The target is the HmuY protein from Gemmatimonadaceae.

Target sequence: MSTSAIFPRAWRPIGRLLAVATTAVAVTACSTSDVTAPPAPSAGAFTVDATTQWVYVSLADSAVVTPTPSSGQSSAWDIAFNATNVMLNGGQAGPGGVMGFCVCQNASRNPTNAEWLAMTPAGEKADFDSLTRTPSGATFVTDQLTPAIGGFYRGSGTTATANPDSVYFVRYADSTGFAKVRVTALTTPSATTPGQVTIEYALAGNADAAFGTTRTAQIDVSTGAKNFDLNSGQVSTSATDWELRFDGYTVRVNGGASGPSKSAAAKITDATFAAATPASTVANAYRADVYAGIFNTARYYRYNLAGDNRISPSFDVYLIRRGTRTYKLQIINYYNSTGSSRYITFRYAQLAE

Starting minibinder: SEEEKMEEMYEDFKKFIKKFQKIMKKNNNIEDIEAEFYKLLAEFGKKHPKMAILVAAKFSEQDNEPDGLPTFASLSDEKIEKLFLKLYPKIQ

Predicted complex (target, then binder):
């Protein structure tokens, strides 16, 4: 009885049970742990636990800090880490005025996979040590919001229009499902807001094969930013129960840089709004909003060079500038001494310039 | 039969995972790997739409950073089967 409804009687494969919430753990760096890790980072190395949330660092204080508010709107930090992600306290990410530049001395040589894999913290220290001043012609950049949804409108200002052919899947704040969403009309757009925004959307649960009935809502952005809760179909004042924020011409999701919940978005590529089903093809994975800067355009790592899911630092030297202070910084490890991933080790020093 | 339909879906599911694993062995561009995962899942979903939607949702909930991104990349055949058997009741 226990196997007759689910399993073939005569050809039972080994281990027909797939309880896999922990399969991601089995894929983890544990099997790929620290064969290449050096015995110790040199003096002056700093390791942060970036496994579960953003960890914020003050370079001047050589310390992890807890910014207030927890959203990073404090000037108390310079650089933050979460898994492979790195952001600087400047531009749209925070008030610190921090900006970055990548020397990119390794990446610019286009190393082979074998050359990348041969790099070590000790072997790559010379590039860090020899850098005593900002290179001539360096152009520093700040972190700017990269929203998951960029395509709801055509243009901005008083001539802005809806972009109804641009359709996104939007994951609910609680991850229990997702919607297909588009903007179909703008009424009275101004220099700073799209005015009244008309959206069309339909809801699905995570196992549904079809979206429910199409719904329409109008959201008045002319009076300030509005958070919209897709399941209730109403503007929300909740910190957690909303999916889409309309804030001027920026659309944010309730996740990542823009909120505490699990909303994310993915643009569909193979259907119109009407034809789209939950199985429609997306252009990329679901993404939340991020603040993106030099560490996004010049990644500090290579992935999977040996087919083993491992992160290998590029050992490129970055410059981190706040006011008159410039730090050189080199990420030298992604794994701790027991081989666990997301423990970022870096060296840094202030330039004398 | 129900058993035959489930076994056919399982074999297609395993083929999908195995194709993704082959891509992982040779590709070190994270965005390309994610795009290939969803492309292969959409192909599987043309025949098995409810399972594909559930797999997509579970994948998108999980750690989507590079070192957690290919949660399926190193699954043994036993673990692939365990994953399928966990998900299959949820689409009934």
């Amino acid at each position: 009885m226990s196997t007759s409804a689910i399993f073939p009687r005569a050809w039972r494969p080994i281990g027909r049970l797939l309880a896999v919430a922990t399969t991601a753990v089995a894929v983890t760096a544990c099997s790929t742990s620290d064969v290449t890790a050096p015995p110790a980072p040199s003096a002056g190395a700093f390791t942060v636990d970036a496994t579960t949330q953003w960890v914020y660092v003050s370079l001047a204080d050589s310390a992890v800090v807890t910014p207030t508010p927890s959203s990073g709107q404090s000037s108390a930090w310079d650089i933050a880490f979460n898994a492979t992600n790195v952001m600087l306290n400047g531009g749209q990410a925070g008030p610190g005025g921090v900006m970055g530049f990548c020397v990119c001395q390794n990446a610019s040589r286009n190393p082979t996979n074998a050359e990348w894999l041969a790099m070590t913290p000790a072997g790559e220290k010379a590039d860090f040590d020899s850098l005593t001043r900002t290179p001539s012609g360096a152009t520093f950049v700040t972190d700017q919001l990269t929203p998951a949804i960029g395509g709801f409108y055509r243009g901005s200002g008083t001539t802005a229009t809806a972009n109804p052919d641009s359709v996104y899947f939007v994951r609910y704040a609680d991850s229990t499902g997702f919607a297909k969403v588009r903007v179909t009309a703008l009424t009275t757009p101004s220099a700073t807001t799209p005015g009244q925004v008309t959206i069309e959307y339909a809801l699905a649960g995570n196992a549904d094969a079809a979206f429910g009935t199409t719904r329409t809502a109008q959201i008045d952005v002319s009076t300030g930013a509005k958070n919209f809760d897709l399941n209730s179909g109403q503007v929300s004042t909740s910190a957690t129960d909303w999916e889409l924020r309309f804030d001027g011409y920026t659309v944010r999701v309730n996740g990542g840089a823009s909120g505490p919940s699990k909303s994310a978005a993915a643009k569909i590529t193979d259907a119109t709004f009407a034809a789209a089903t939950p199985a429609s093809t997306v252009a990329n994975a679901y993404r939340a909003d991020v603040y993106a800067g030099i560490f996004n355009t010049a990644r500090y790592y290579r992935y999977n060079l040996a087919g083993d899911n491992r992160i290998s630092p590029s050992f490129d030297v970055y410059l981190i500038r706040r006011g008159t202070r410039t730090y050189k910084l080199q990420i030298i490890n992604y794994y701790n001494s027991t081989g666990s991933s997301r423990y970022i080790t870096f060296r840094y020093a202030q330039l004398a310039e | 039969s129900e058993e035959e339909k489930m076994e056919e879906m399982y074999e297609d599911f395993k083929k999908f995972i195995k194709k993704f694993q082959k891509i992982m062995k040779k590709n070190n561009n994270i965005e390309d790997i994610e795009a290939e995962f969803y492309k292969l899942l959409a192909e599987f979903g043309k025949k098995h739409p409810k399972m594909a939607i559930l797999v997509a949702a579970k994948f998108s909930e999980q750690d989507n950073e590079p070192d957690g991104l290919p949660t399926f990349a190193s699954l043994s055949d036993e673990k692939i089967e365990k994953l399928f058997l966990k998900l299959y009741p949820k689409i009934q």

All structures here are computed, so every effect on binding is a prediction rather than a measurement.

Binder K25, in helix 1, only grazes target G307. Can you tell me whether K25L improves or worsens binding? It is predicted to worsen it. The variant has no reliable modelled pose, which so faint a contact hardly explains. The starting design remains the parent sequence, the one we build on.

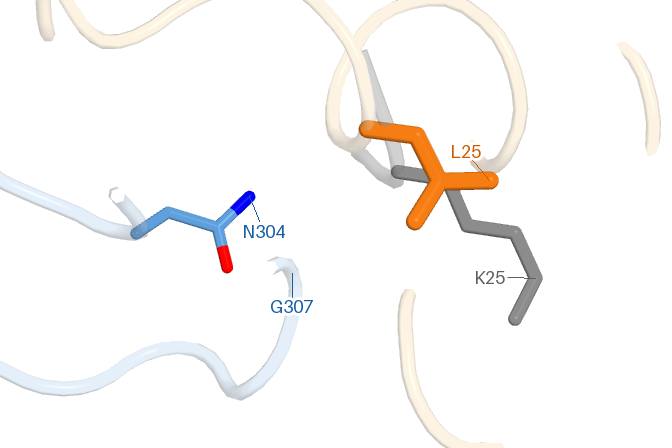
K25L near target N304 and G307, with the old side chain gray, the new one orange and target residues blue. The close-ups each come from a single predicted structure, whose polar contacts are dashed; some don't hold up in repeat predictions, and the text doesn't count them.

In helix 2, binder I30 rests against target Y301 and Y303. What would you expect I30L to do, if anything? Probably nothing, the prediction says. The pose shifts, but leucine covers the same rings, suggesting that either hydrophobic shape serves. We keep I30.

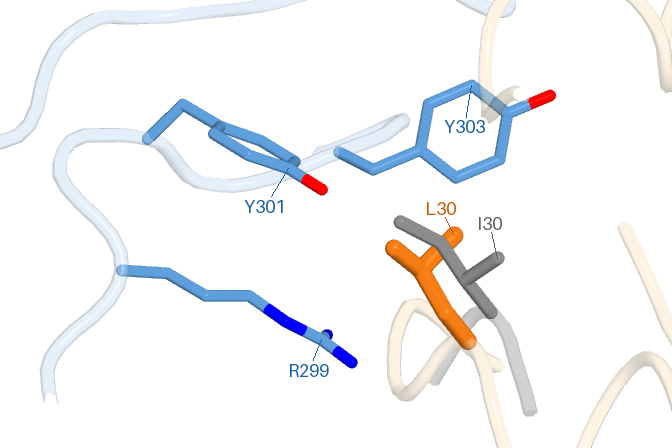
I30L beside target R299, Y301 and Y303.

Binder E61, in helix 3, touches target S175. Does binding survive E61D intact? Yes, as modelled. The shorter acid forms a salt bridge with target K262, but binder P66 and D67 lose contacts as the pose shifts, perhaps offsetting it. E61 stays.

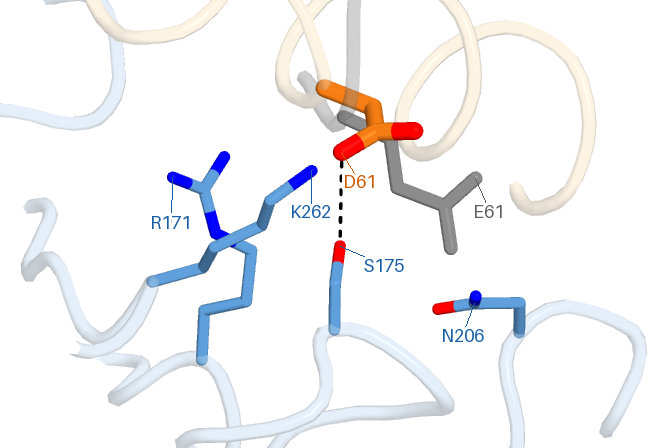
E61D with target R171, S175, N206 and K262.

Binder K79, in helix 5, has no steady partner. Does the K79Y variant lose affinity? No, predicted affinity is preserved. Tyrosine hydrogen-bonds to the backbone of target R16 and leans on L17, yet new contacts need not bring a net gain. The parent sequence stands.

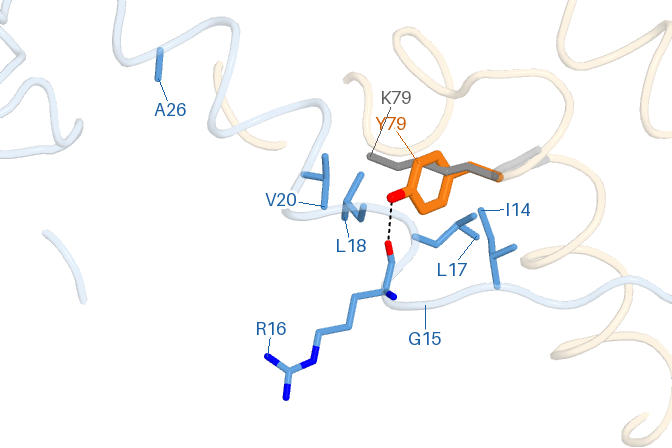
K79Y near target I14, R16, L17 and L18.

Binder I53, in helix 3, nestles among target F178, N206, P278 and A279. Does I53Y improve or worsen binding? Predicted binding worsens, and no dependable pose emerges. This largely nonpolar pocket may be too tight for a bulky ring with a polar tip. We retain I53.

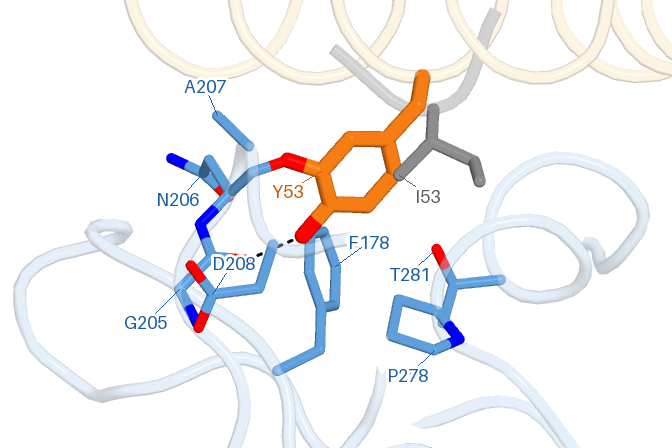
I53Y among target F178, N206 and P278.

Further along helix 3, binder S60 hydrogen-bonds to target R171 and touches Y286. What should S60Q do to binding? It is expected to strengthen it. Glutamine keeps the Y286 contact and gives up the R171 bonds, while binder N28 reaches target N113 and binder L41 meets target V282. The benefit may come from this reseating. Q60 enters the parent sequence.

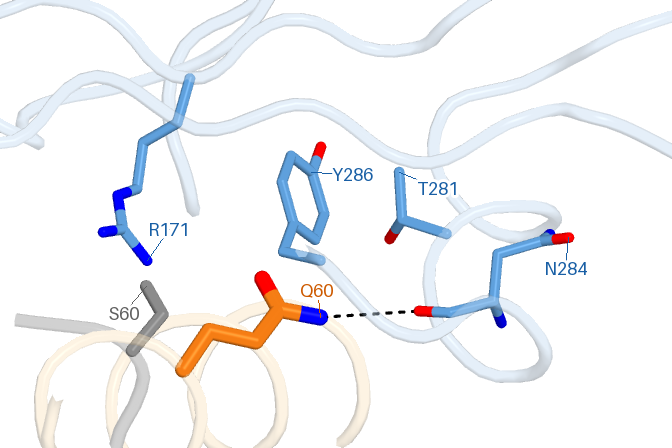
S60Q with target R171, T281, N284 and Y286.

Binder M6, in helix 1, now lies against target W11. Does binding come through M6E intact? Yes, the prediction is about the same. Glutamate finds no lasting partner, so the methionine contact seems dispensable. The substitution is not carried forward.

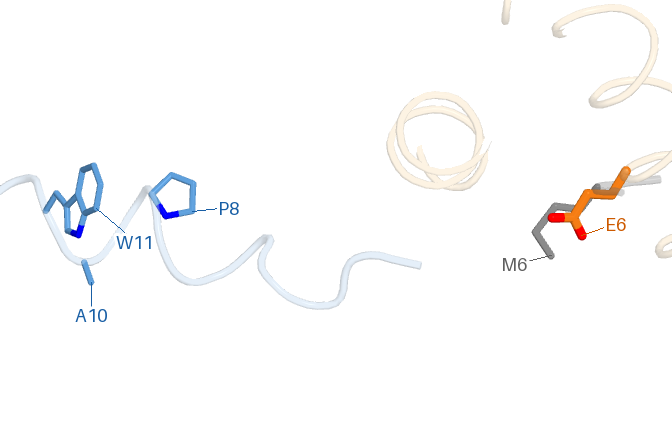
M6E near target P8, A10 and W11.

Binder N64, in a loop, hydrogen-bonds to the backbone of target Y286. Does N64D cost affinity? Yes, computed affinity falls. Aspartate makes no steady contact, plausibly because it cannot donate a hydrogen bond to a backbone carbonyl as asparagine can. N64 remains.

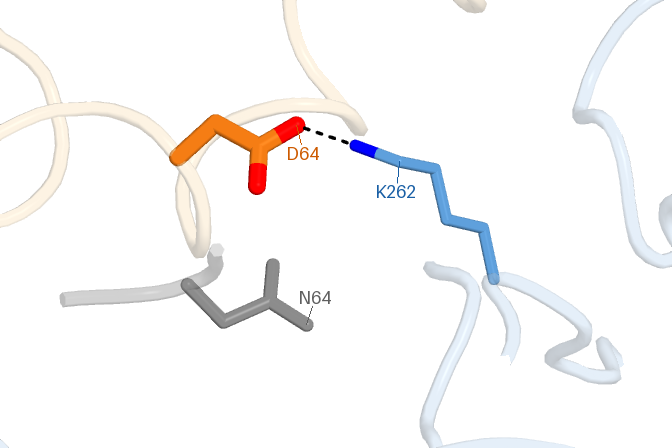
N64D near target K262, with the old binder laid onto the new pose.

In helix 4, binder P70 sits against target N309. Can you tell me whether P70A helps or hurts? It improves predicted binding. Alanine only brushes target Y303 and N309, but binder I30 gains contact with target Y301, and binder L69 with Y303, though binder D67 loses its hydrogen bond to target Y334. Removing the rigid ring may let the neighbors settle. We adopt A70.

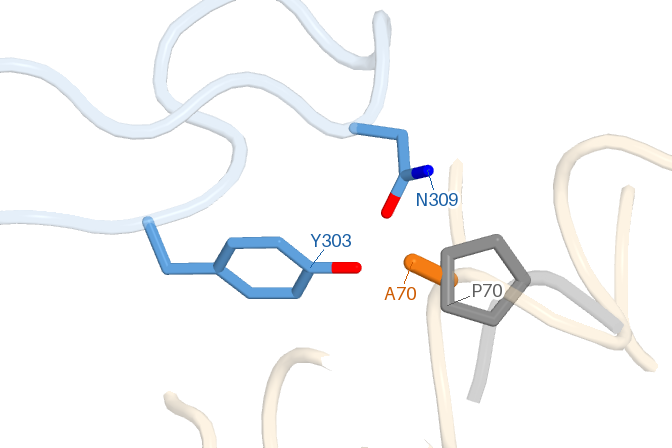
P70A beside target Y303 and N309.

Binder loop residue E65 now just skims target R287. What would you expect from E65T? Probably weaker binding, by the prediction. Threonine hydrogen-bonds to target R342, and binder D67 regains its bond to target Y334, so the contacts do not explain the decline. Losing a negative charge near target arginines might matter. We keep E65.

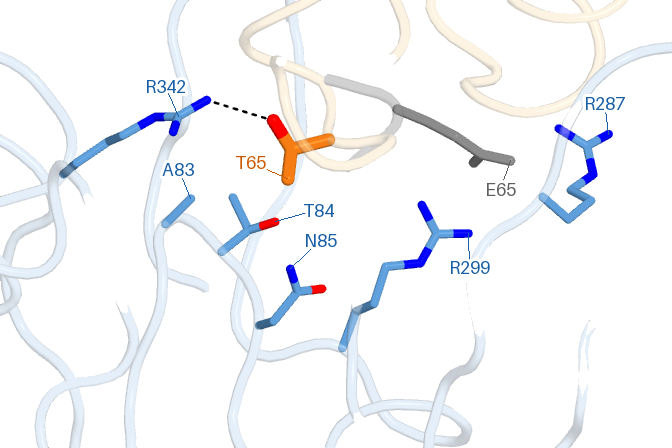
E65T with target T84, N85, R287, R299 and R342.

This round combines I53R, Q60S and E81K. Binder I53 occupies the pocket at target F178, Q60 contacts target R171 and Y286, and E81, in helix 5, grazes target I6. Does binding survive intact? No, it is predicted to weaken greatly. R53 hydrogen-bonds to the target backbone at N206 and D208, S60 bonds to it at Y286, and K81 has no stable partner. A charge in the pocket and the reversal of S60Q are plausible costs, but this round cannot apportion blame. None is kept.

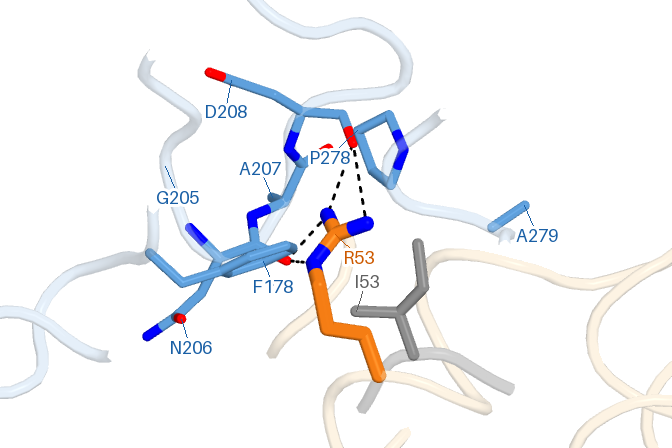
I53R among target F178, N206, D208 and P278.

Now take M24N, A56N and Q62Y together. Binder M24, in helix 1, touches target Y303 and bonds through its backbone to N304. In helix 3, A56 touches target V282 and Q62 hydrogen-bonds to target R342. Does this variant lose affinity? No, it gains predicted affinity. N24 keeps the old contacts and adds hydrogen bonds to target Y303 and N309. N56 holds V282 and bonds to the backbone of target T281, while Y62 trades R342 for the backbone of target V27. Adding polar bonds without sacrificing packing may explain the gain, though no single substitution can be credited. All three join the parent sequence.

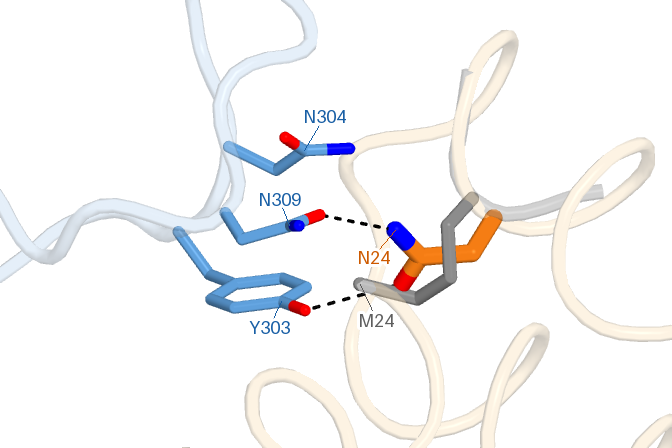
M24N beside target Y303, N304 and N309.

Binder A70 now touches target N309 and bonds through its backbone to Y303. Does A70Q improve or worsen binding? It worsens it in the model. Glutamine lies against Y303 and bonds to the N309 backbone, but the pose shifts, and binder E65 and D67 lose hydrogen bonds to target T84 and Y334, respectively. Since alanine also outranks proline, the site seems to suit a small side chain. A70 stays.

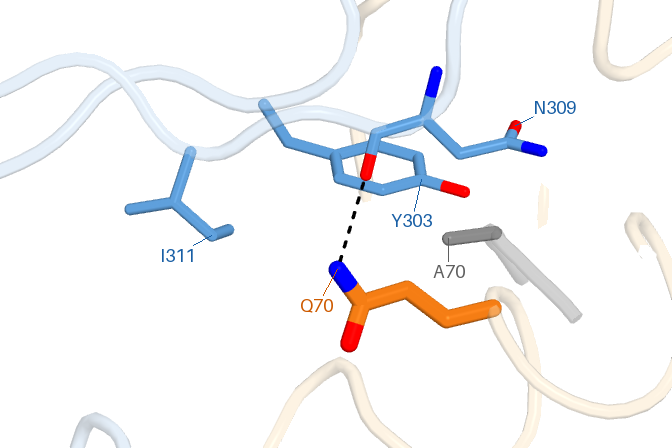
A70Q with target Y303, N309 and I311.

Binder E81 now lightly touches target W11. What would E81K do on its own? Probably nothing to predicted binding. Lysine makes no steady contact, and its neutral showing here suggests that the earlier combined loss arises mainly from I53R, Q60S or both. The parent sequence is unchanged.

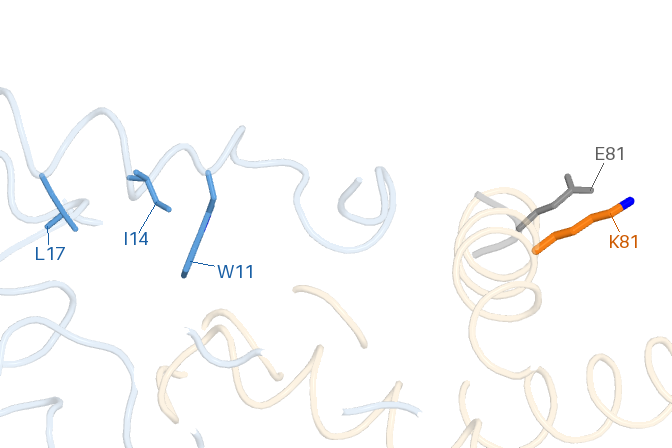
E81K near target W11, I14 and L17.

The best design of the series carries M24N, A56N, S60Q, Q62Y and P70A. It has a confidently modelled interface and ranks far above the start in predicted binding.

Final sequence: SEEEKMEEMYEDFKKFIKKFQKINKKNNNIEDIEAEFYKLLAEFGKKHPKMAILVNAKFQEYDNEPDGLATFASLSDEKIEKLFLKLYPKIQ

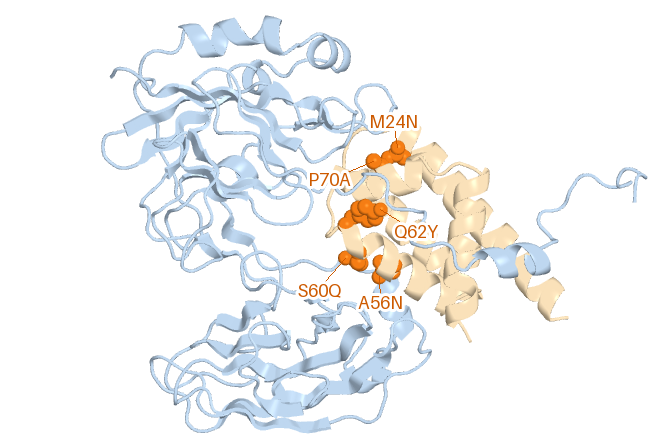
The whole final complex, with the target pale blue, the binder pale orange and side chains that differ from the start as orange spheres.

So what does this target want? The predictions favor nonpolar packing from binder I30, I33, P66 and L69 around target Y301 and Y303, with leucine equally acceptable at 30, and an aliphatic I53 against target F178 and P278. Around these patches they favor glutamine at binder position 60, a hydrogen-bond donor at 64, an acid at 65 and little bulk at 70, plus N24, N56 and Y62 as a set. Binder acids E31, E34, D63 and D67 pair with target arginines in the model, though no round tests them.

The predictions disfavor leucine at binder position 25, tyrosine and possibly arginine at 53, aspartate at 64, threonine at 65, and proline or glutamine at 70. The substitutions tried at 6, 61, 79 and 81 make little predicted difference, even when they add a contact.